Fitting an antibody to a bacterial BON domain-containing protein

A protein surface that sets charged side chains beside hydrophobic ones poses an awkward problem. A binder can gain by shielding the oily parts from water, but pays for any polar group it buries without a partner. This site on a bacterial BON domain-containing protein combined both, along with exposed backbone, and the binder was an antibody Fv. All structures and outcomes here were computational predictions, and none came from an assay.

Target sequence: MSFSPSTTASSAGIALRSCPFSALRDVVLEEIGERVIIHGTVNSYYLKQIAQEAIIPSLDGRILENQIQVIKEKAG

Starting antibody: VH: EVQLQQSGPELVKPGASVKMSCKASGYISSDDHMNWVKQSHGKSLEWIGRIFPYTGTIFYNQKFKGKATLTVDKSSRTAHMELRSLTSADSALYFCVRLGSLDSGIGYYWGQGTTVTVSS VL: DILLTQSPAILSVSPGERVSFSCRASQSVDKYLHWYQQRTNGSPRLVIKYATELDSGIPSRFSGSGSGTDFTLSINSVESEDIADYYCQQTQSRPYTFGGGTKLEIK

Backbone model:
Amino acid sequence: MSFSPSTTASSAGIALRSCPFSALRDVVLEEIGERVIIHGTVNSYYLKQIAQEAIIPSLDGRILENQIQVIKEKAG
Amino acid sequence: EVQLQQSGPELVKPGASVKMSCKASGYISSDDHMNWVKQSHGKSLEWIGRIFPYTGTIFYNQKFKGKATLTVDKSSRTAHMELRSLTSADSALYFCVRLGSLDSGIGYYWGQGTTVTVSS
Amino acid sequence: DILLTQSPAILSVSPGERVSFSCRASQSVDKYLHWYQQRTNGSPRLVIKYATELDSGIPSRFSGSGSGTDFTLSINSVESEDIADYYCQQTQSRPYTFGGGTKLEIK
Repeated sequence: MSFSPSTTASSAGIALRSCPFSALRDVVLEEIGERVIIHGTVNSYYLKQIAQEAIIPSLDGRILENQIQVIKEKAG
Repeated sequence: EVQLQQSGPELVKPGASVKMSCKASGYISSDDHMNWVKQSHGKSLEWIGRIFPYTGTIFYNQKFKGKATLTVDKSSRTAHMELRSLTSADSALYFCVRLGSLDSGIGYYWGQGTTVTVSS
Repeated sequence: DILLTQSPAILSVSPGERVSFSCRASQSVDKYLHWYQQRTNGSPRLVIKYATELDSGIPSRFSGSGSGTDFTLSINSVESEDIADYYCQQTQSRPYTFGGGTKLEIK
């Protein structure tokens, strides 16, 4: 093998980084065995779903573990 | 609510093939995998394989390669399993099992099972 | 293949007692160990996922513990509706495998 891309350089990692939402730039992607694991913190379920949808085409039959935490800041 | 409705029982002769279906109702995430499990004589459970409907990618338990064929029809939300060259050892209860993302609160959902009886 | 050994084959307890089910893996399955309940003539039903997480709708009397190779499912006060066969399953690596089951009986 001439290349062994890192988890951030994989097709799933590239798909996540190509997502145009700045709130997702701190989401971490790991590829372990047949699993793609994403984790981090976002402030809405919409953003959690967006990260998941960005990765699904790149799963290639692997299992997604979406471990992103949704933490809404207290409004007051 | 998600339900998996499997096709009815099959009584077949040795050497024949059978094709059973598993239709999902309710919401299905695009990251769900459809799994198939054999239960022999009401006790042992064996994973047959899974299919990822989004790409059509299939993973078989090597024990069932050549015996089972998994397919999915996305437009009707129906998964199928075909068992070929049936023998009495294939007589069992067969479940479809939806494996979704366990982290999203979507757990495993099991169909009611399809009984296959191979007559001698 | 990863072998899952469940013990004992039969647990017989009085109503209200605490019961524990054992599942041992032939090699580490990390947290990827799940527990199912199967009542007579029923389909399996997920009880515990990822070794310790209670599935939605499962009574809080159920709990799971362990990681790696040794896992336990516990019911802290057994009720008559808990009469069933209990299976562990690993999904760490393909082929996914199940334990042989433990039957729970109420005296």

Residues are numbered sequentially along each chain, without an antibody numbering scheme. Each trial was compared with the parent sequence, meaning the best design up to that point, and only improvements were carried forward.

1. Heavy-chain T57I replaced a CDR-H2 threonine that rested against target Gly61. Were the binder to take on this edit, the predicted result would be a loss of binding. The variant had no reliable placement on the target, so the cause was unclear, though isoleucine may have been too bulky beside this loop.

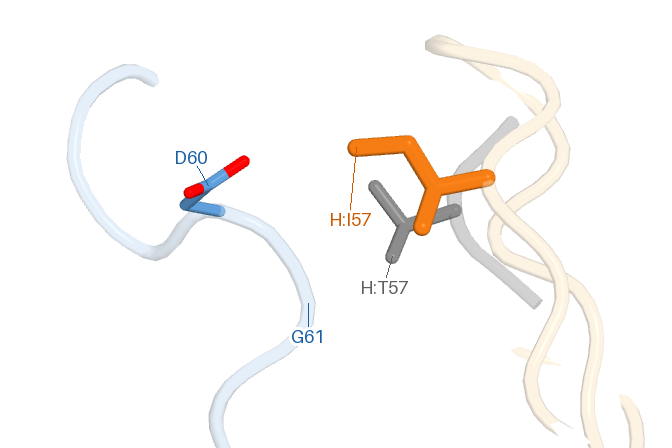
Heavy-chain T57I is overlaid on the parent pose near target Asp60 and Gly61, with the old side chain gray, the new one orange and target residues blue. In every panel, a dashed line is a polar contact in that particular model; the description keeps to bonds found in a majority of the models.

2. Heavy-chain F52I+D103N changed a CDR-H2 phenylalanine lying on target Leu59 and Gly61, and a CDR-H3 aspartate near the like-charged target Glu65. Relative to the parent sequence, the pair was predicted to bind worse. No dependable complex emerged. Losing the ring may have outweighed any relief of charge repulsion, but the edits were not tested separately.

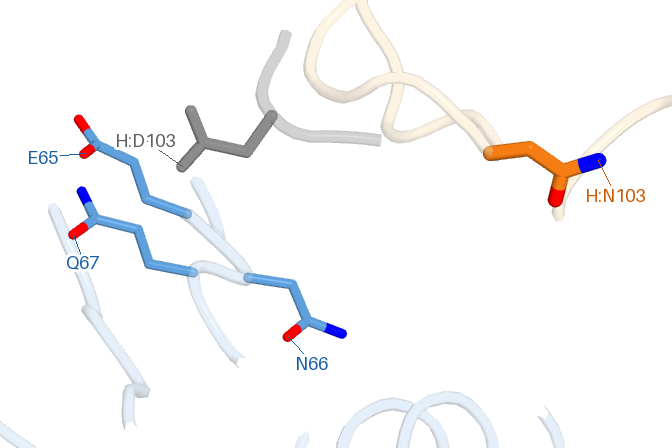
Heavy-chain D103N is overlaid on the parent pose beside target Glu65, Asn66 and Gln67.

3. Light-chain R94H altered the CDR-L3 arginine that formed a salt bridge with target Glu34. From what the model said, it likely diminished binding. The new contacts were uncertain, but histidine, being shorter and mostly neutral, would be a poor substitute in that charge pair.

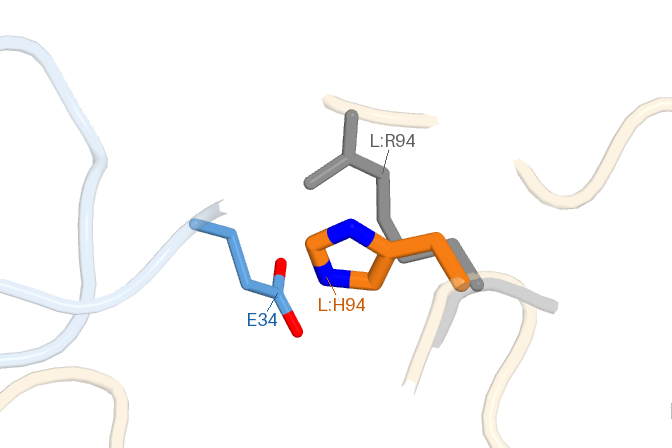
Light-chain R94H is overlaid on the parent pose next to target Glu34.

4. Light-chain K31G removed the CDR-L1 lysine paired with target Glu65. Adopting it would be expected to weaken binding. The variant could not be placed with confidence. Glycine offers no charge and loosens the backbone, and either could have mattered.

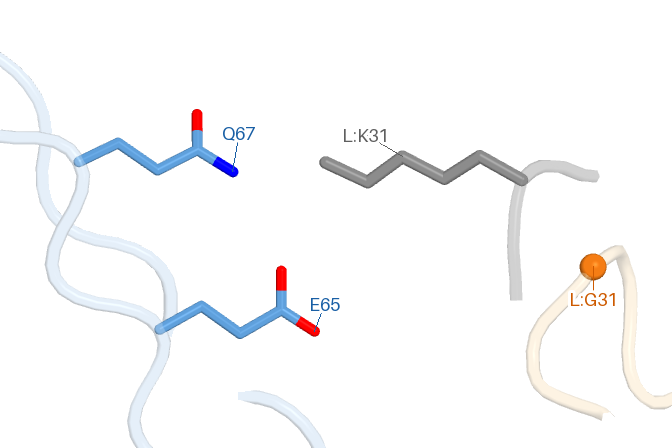
Light-chain K31G is shown with target Glu65 and Gln67.

5. Heavy-chain S30V + light-chain Y32W changed a CDR-H1 serine touching target Ile56, and a CDR-L1 tyrosine that lay against target Arg35 and Glu65 and hydrogen-bonded to the latter. Compared with the parent sequence, modelled binding was worse. Without a trustworthy structure, neither edit could be singled out, although tryptophan is larger than tyrosine and lacks its hydroxyl.

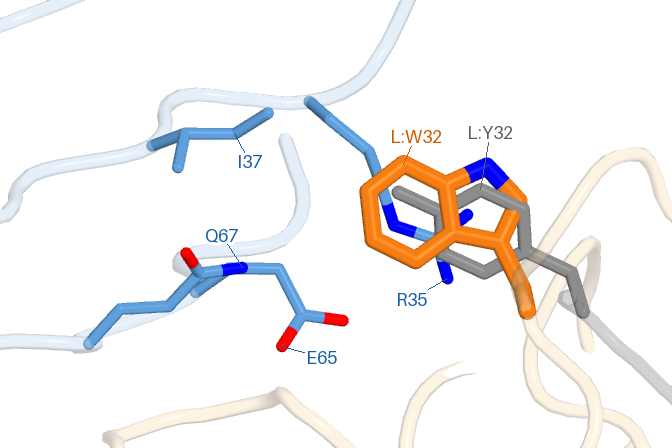
Light-chain Y32W appears among target Arg35, Ile37, Glu65 and Gln67.

6. Heavy-chain D103Y + light-chain Y32F replaced the aspartate near target Glu65 and the tyrosine hydrogen-bonded to it. According to the model, this likely had little effect on binding, and the parent sequence stayed. The antibody sat differently, however, with heavy-chain Tyr103 on target Ile50 and Glu53, and light-chain Phe32 on target Tyr45, Lys48 and Gln49. The tie therefore said little about either edit in the original arrangement.

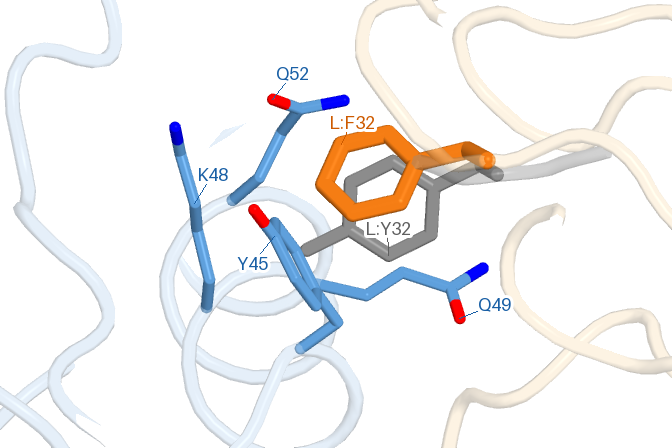
Light-chain Y32F is shown near target Tyr45, Lys48, Gln49 and Gln52, with the old binder overlaid on the new pose.

7. Heavy-chain R50N shortened a CDR-H2 arginine that formed a salt bridge with target Glu34, hydrogen-bonded to the Gly61 backbone and leaned on Ile63. Were it adopted, the computed result would be weaker binding. No clear pose was found, and asparagine probably lacked the reach and charge to do all these jobs.

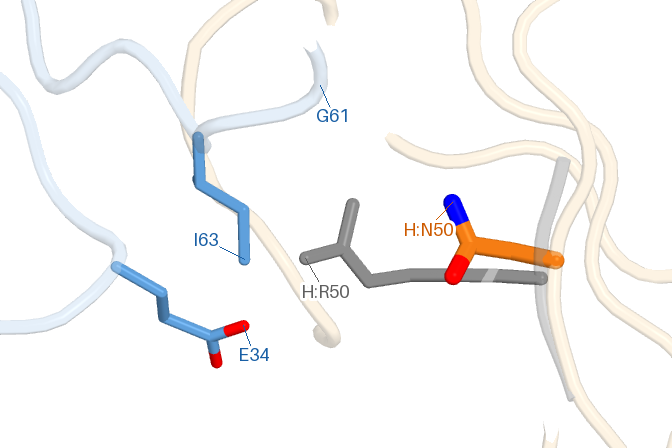
Heavy-chain R50N is overlaid on the parent pose with target Glu34, Gly61 and Ile63.

8. Heavy-chain Y54V replaced the CDR-H2 tyrosine covering Ile56 and Pro57 on the target helix. Against the parent sequence, it was predicted to bind worse. Its contacts were unresolved, but valine, though hydrophobic, may have been too small to span that patch.

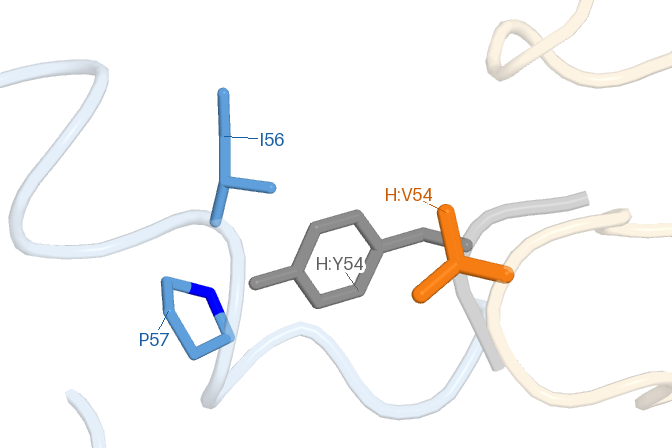
Heavy-chain Y54V is overlaid on the parent pose by target Ile56 and Pro57.

9. Heavy-chain D31Y+H33N+L102G spanned CDR-H1 and CDR-H3. Asp31 had touched target Ile56, His33 had met target Gly61 and hydrogen-bonded to the target's Arg62 backbone, and Leu102 had no consistent partner. The model suggested that the combination likely diminished binding. It gave no credible complex, so losing the histidine's bond was only one possible cause.

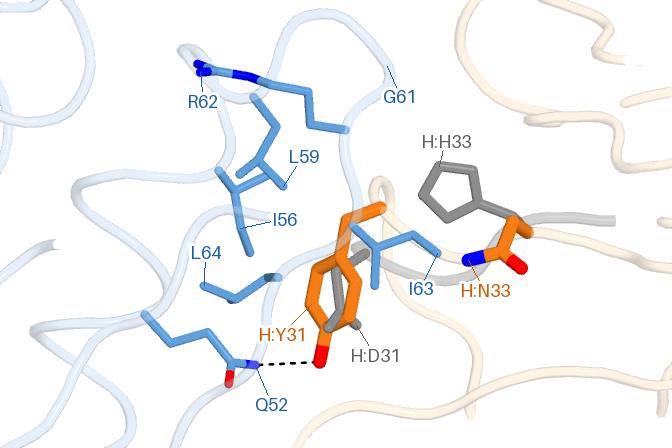
Heavy-chain D31Y+H33N is shown with target Gln52, Ile56, Leu59 and Gly61 through Leu64.

10. Heavy-chain Y54S put a small polar residue in place of the tyrosine on target Ile56 and Pro57. Taking it on would be predicted to cost binding. The pose was uncertain, but together with the valine result, this suggested that the patch favored a broad ring.

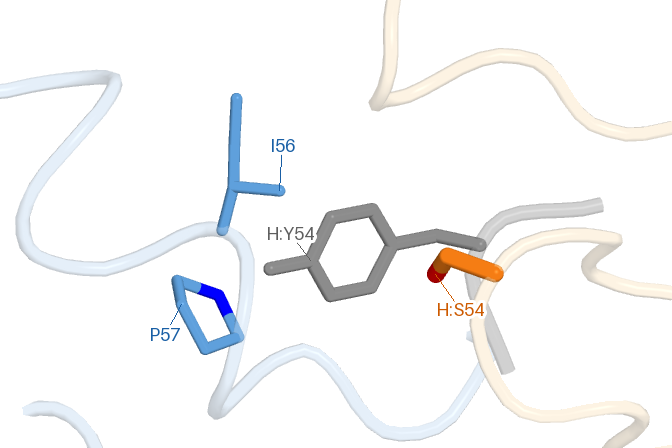
Heavy-chain Y54S appears beside target Ile56 and Pro57.

11. Heavy-chain F52T + light-chain Y96R exchanged the phenylalanine on target Leu59 and Gly61, and a CDR-L3 tyrosine that touched and hydrogen-bonded to target Glu34. Relative to the parent sequence, computed binding was worse. No convincing structure showed whether the arginine reached Glu34, and removing both rings may have cost more than a new charge could repay.

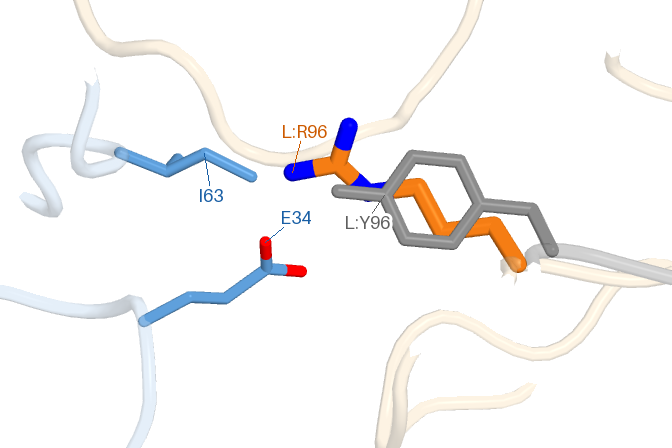
Light-chain Y96R is overlaid on the parent pose near target Glu34 and Ile63.

12. Heavy-chain H33M changed only the histidine that met target Gly61 and the Arg62 backbone. By the model's account, it likely reduced binding. The geometry was left in doubt, but flexible methionine probably could not replace a compact ring able to donate a hydrogen bond.

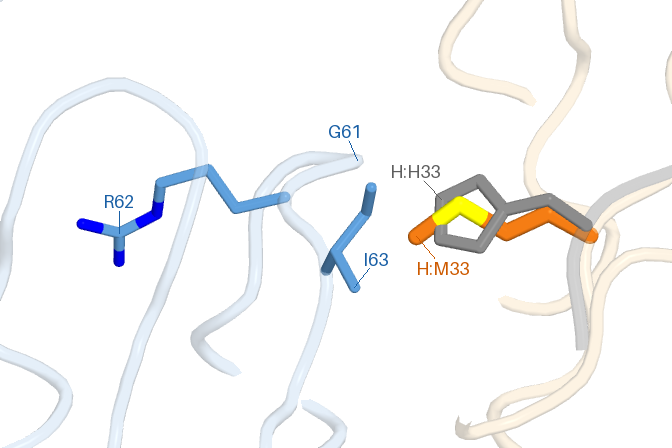
Heavy-chain H33M is shown with target Gly61, Arg62 and Ile63.

13. Heavy-chain D31L replaced the aspartate resting on target Ile56. Were the binder to take it on, the predicted result would be improved binding, and it entered the parent sequence. Leu31 reached target Gln52 and Leu64 as well as Ile56, while heavy-chain His33 stopped pressing on target Gly61. A nonpolar side chain probably suited this largely hydrophobic spot better than a carboxylate, which is costly to strip of water.

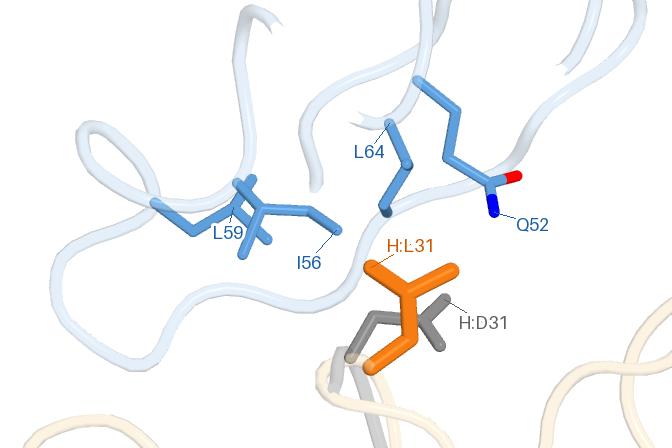
Heavy-chain D31L appears among target Gln52, Ile56, Leu59 and Leu64.

14. Light-chain R94L put leucine in place of the arginine paired with target Glu34. Compared with the new parent sequence, it was expected to bind worse. Like histidine earlier, leucine gave no reliable pose, which pointed to a need for a long, positively charged side chain.

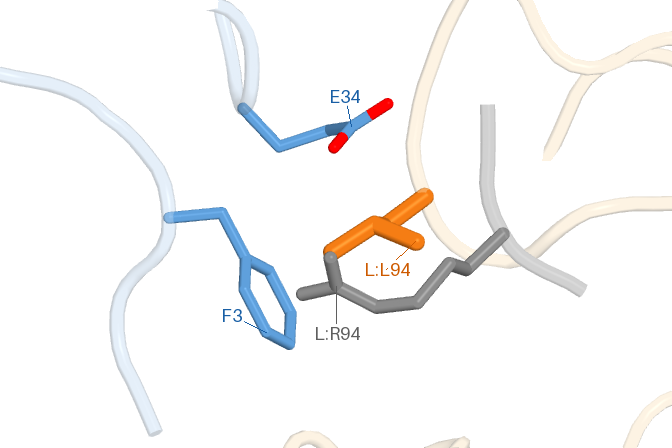
Light-chain R94L is shown with target Phe3 and Glu34.

15. Heavy-chain D103L replaced an aspartate that by now only grazed target Lys48. From what the model said, it likely enhanced binding, and it was kept. Leu103 settled against target Gln49, heavy-chain Leu102 met target Lys48, and the backbone of light-chain Gln92 hydrogen-bonded to target Arg35. Leucine may have helped the loop lie along the helix, since even polar side chains offer carbon stems to pack against.

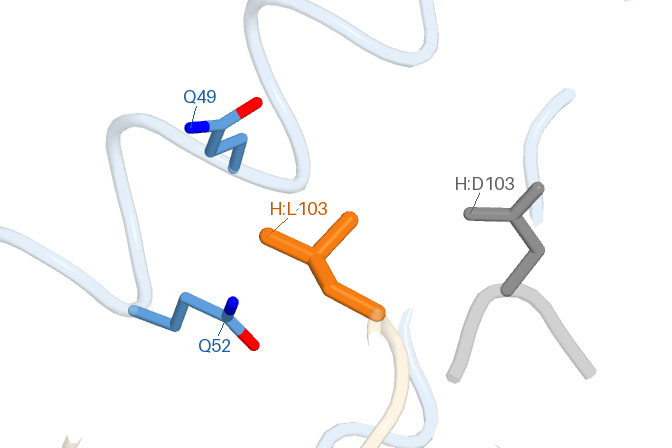
Heavy-chain D103L is shown near target Gln49 and Gln52, with the old binder overlaid on the new pose.

16. Heavy-chain L99E+L102G changed CDR-H3 leucines touching target Ile63 and Lys48, respectively. Adopting both would improve predicted binding, so both were carried forward. Glu99 stayed against target Ile63 and formed a salt bridge with target Arg35, while Gly102 made a backbone-to-backbone hydrogen bond with target Leu64. Heavy-chain Ser101 also bonded to that backbone, and heavy-chain Leu103 gained contact with target Lys48 and a backbone hydrogen bond to target Gln52. In exchange, heavy-chain Leu31 left target Leu64, and light-chain Tyr32 left target Glu65. The new charge pair, a more pliable loop, or both may have been responsible.

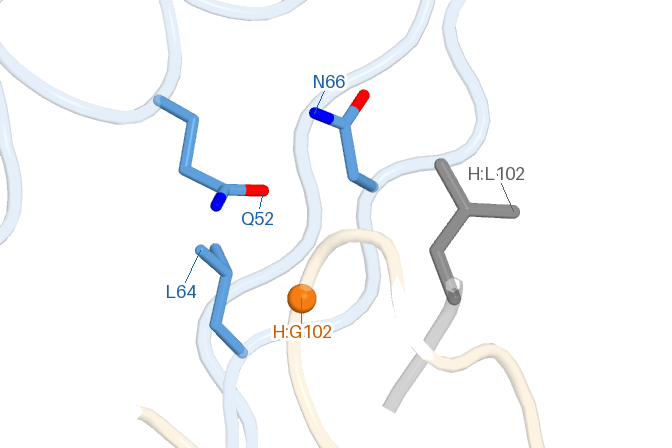
Heavy-chain L102G is shown near target Gln52, Leu64 and Asn66, with the old binder overlaid on the new pose.

17. Heavy-chain F52W+T55N+G100I changed the phenylalanine on target Leu59 and Gly61, a CDR-H2 threonine with no regular partner, and a CDR-H3 glycine that just brushed target Ile63. Relative to the parent sequence, the set was predicted to bind better and was retained. Trp52 spread across target Ile56, Leu59, Asp60 and Gly61, whereas Asn55 and Ile100 made no lasting contact. Heavy-chain Ser30, Leu31 and Tyr54 regained target Ile56, Leu64 and Pro57, respectively. Heavy-chain His33 lost its bond to target Arg62, and heavy-chain Glu99 lost both target Arg35 and Ile63. The larger ring was a plausible contributor, but no variant isolated it.

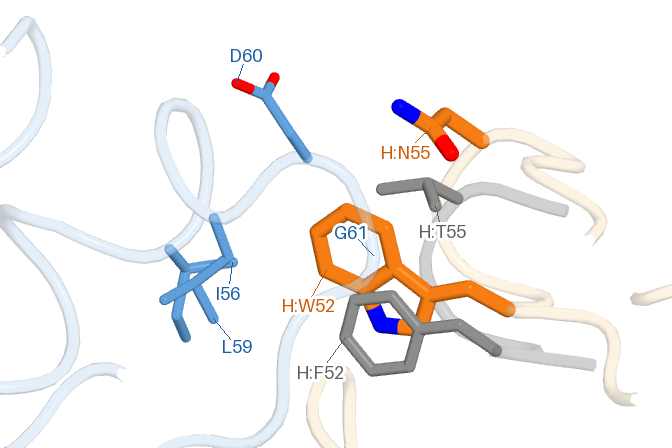
Heavy-chain F52W+T55N is shown with target Ile56, Leu59, Asp60 and Gly61.

18. Heavy-chain G102A + light-chain Y32I altered a glycine now only skimming target Gln52, Leu64 and Asn66, and the tyrosine that again lay on target Arg35 and Glu65, hydrogen-bonding to the latter. The model indicated that the pair likely diminished binding, and it was dropped. Ala102 had no consistent contact, and Ile32 kept only target Arg35. Light-chain Lys31 lost its salt bridge to target Glu65, and heavy-chain Tyr54 left target Pro57. Heavy-chain Glu99 regained target Ile63, while the backbone bond of heavy-chain Leu103 shifted from target Gln52 to Lys48. Releasing Glu65 may have explained the decline, though a stiffer CDR-H3 could also have contributed.

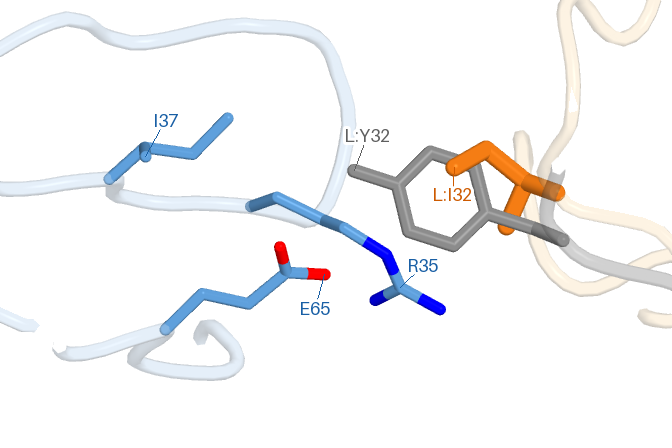
Light-chain Y32I appears beside target Arg35, Ile37 and Glu65.

The best design came from trial 17 and was predicted to bind far better than the start, with moderate confidence in its modelled interface. It carried heavy-chain D31L+F52W+T55N+L99E+G100I+L102G+D103L and an unchanged light chain.

Final antibody: VH: EVQLQQSGPELVKPGASVKMSCKASGYISSLDHMNWVKQSHGKSLEWIGRIWPYNGTIFYNQKFKGKATLTVDKSSRTAHMELRSLTSADSALYFCVREISGLSGIGYYWGQGTTVTVSS VL: DILLTQSPAILSVSPGERVSFSCRASQSVDKYLHWYQQRTNGSPRLVIKYATELDSGIPSRFSGSGSGTDFTLSINSVESEDIADYYCQQTQSRPYTFGGGTKLEIK

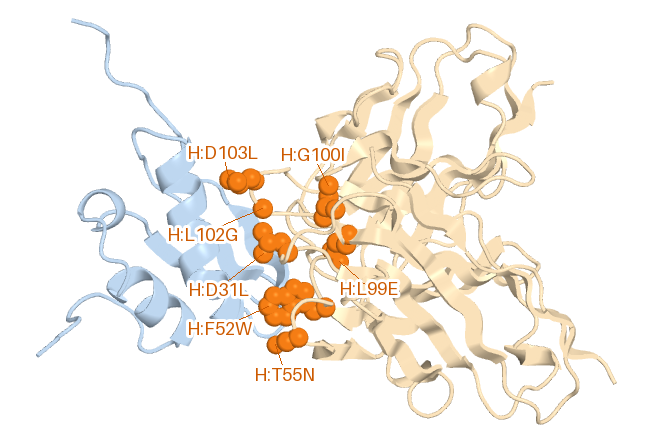
The whole final complex shows the target in pale blue and the binder in pale orange, with side chains that differ from the start as orange spheres.

For this target, the predictions favored hydrophobic cover over the helical surface and adjoining loop. On the heavy chain, that meant leucine at 31 against target Ile56 and Leu64, leucine at 103 along target Lys48, Gln49 and Gln52, and large aromatics at 52 and 54 over the target's Ile56 to Gly61 stretch. Each leucine helped as a single edit, whereas heavy-chain Trp52, Glu99 and Gly102 were supported only in combinations.

On the target's strands and loops, the predictions favored matched polar partners. Heavy-chain Arg50 and light-chain Arg94 paired with target Glu34, light-chain Lys31, Tyr32 and Tyr50 engaged target Glu65, and light-chain Thr91 bonded to target Arg35. Heavy-chain His33 and Ser101 supplied hydrogen bonds to exposed target backbone. The predictions argued against removing those positive charges, shrinking the CDR-H2 aromatics, putting methionine at heavy-chain 33 or isoleucine at 57, and leaving aspartate at heavy-chain 31 or 103.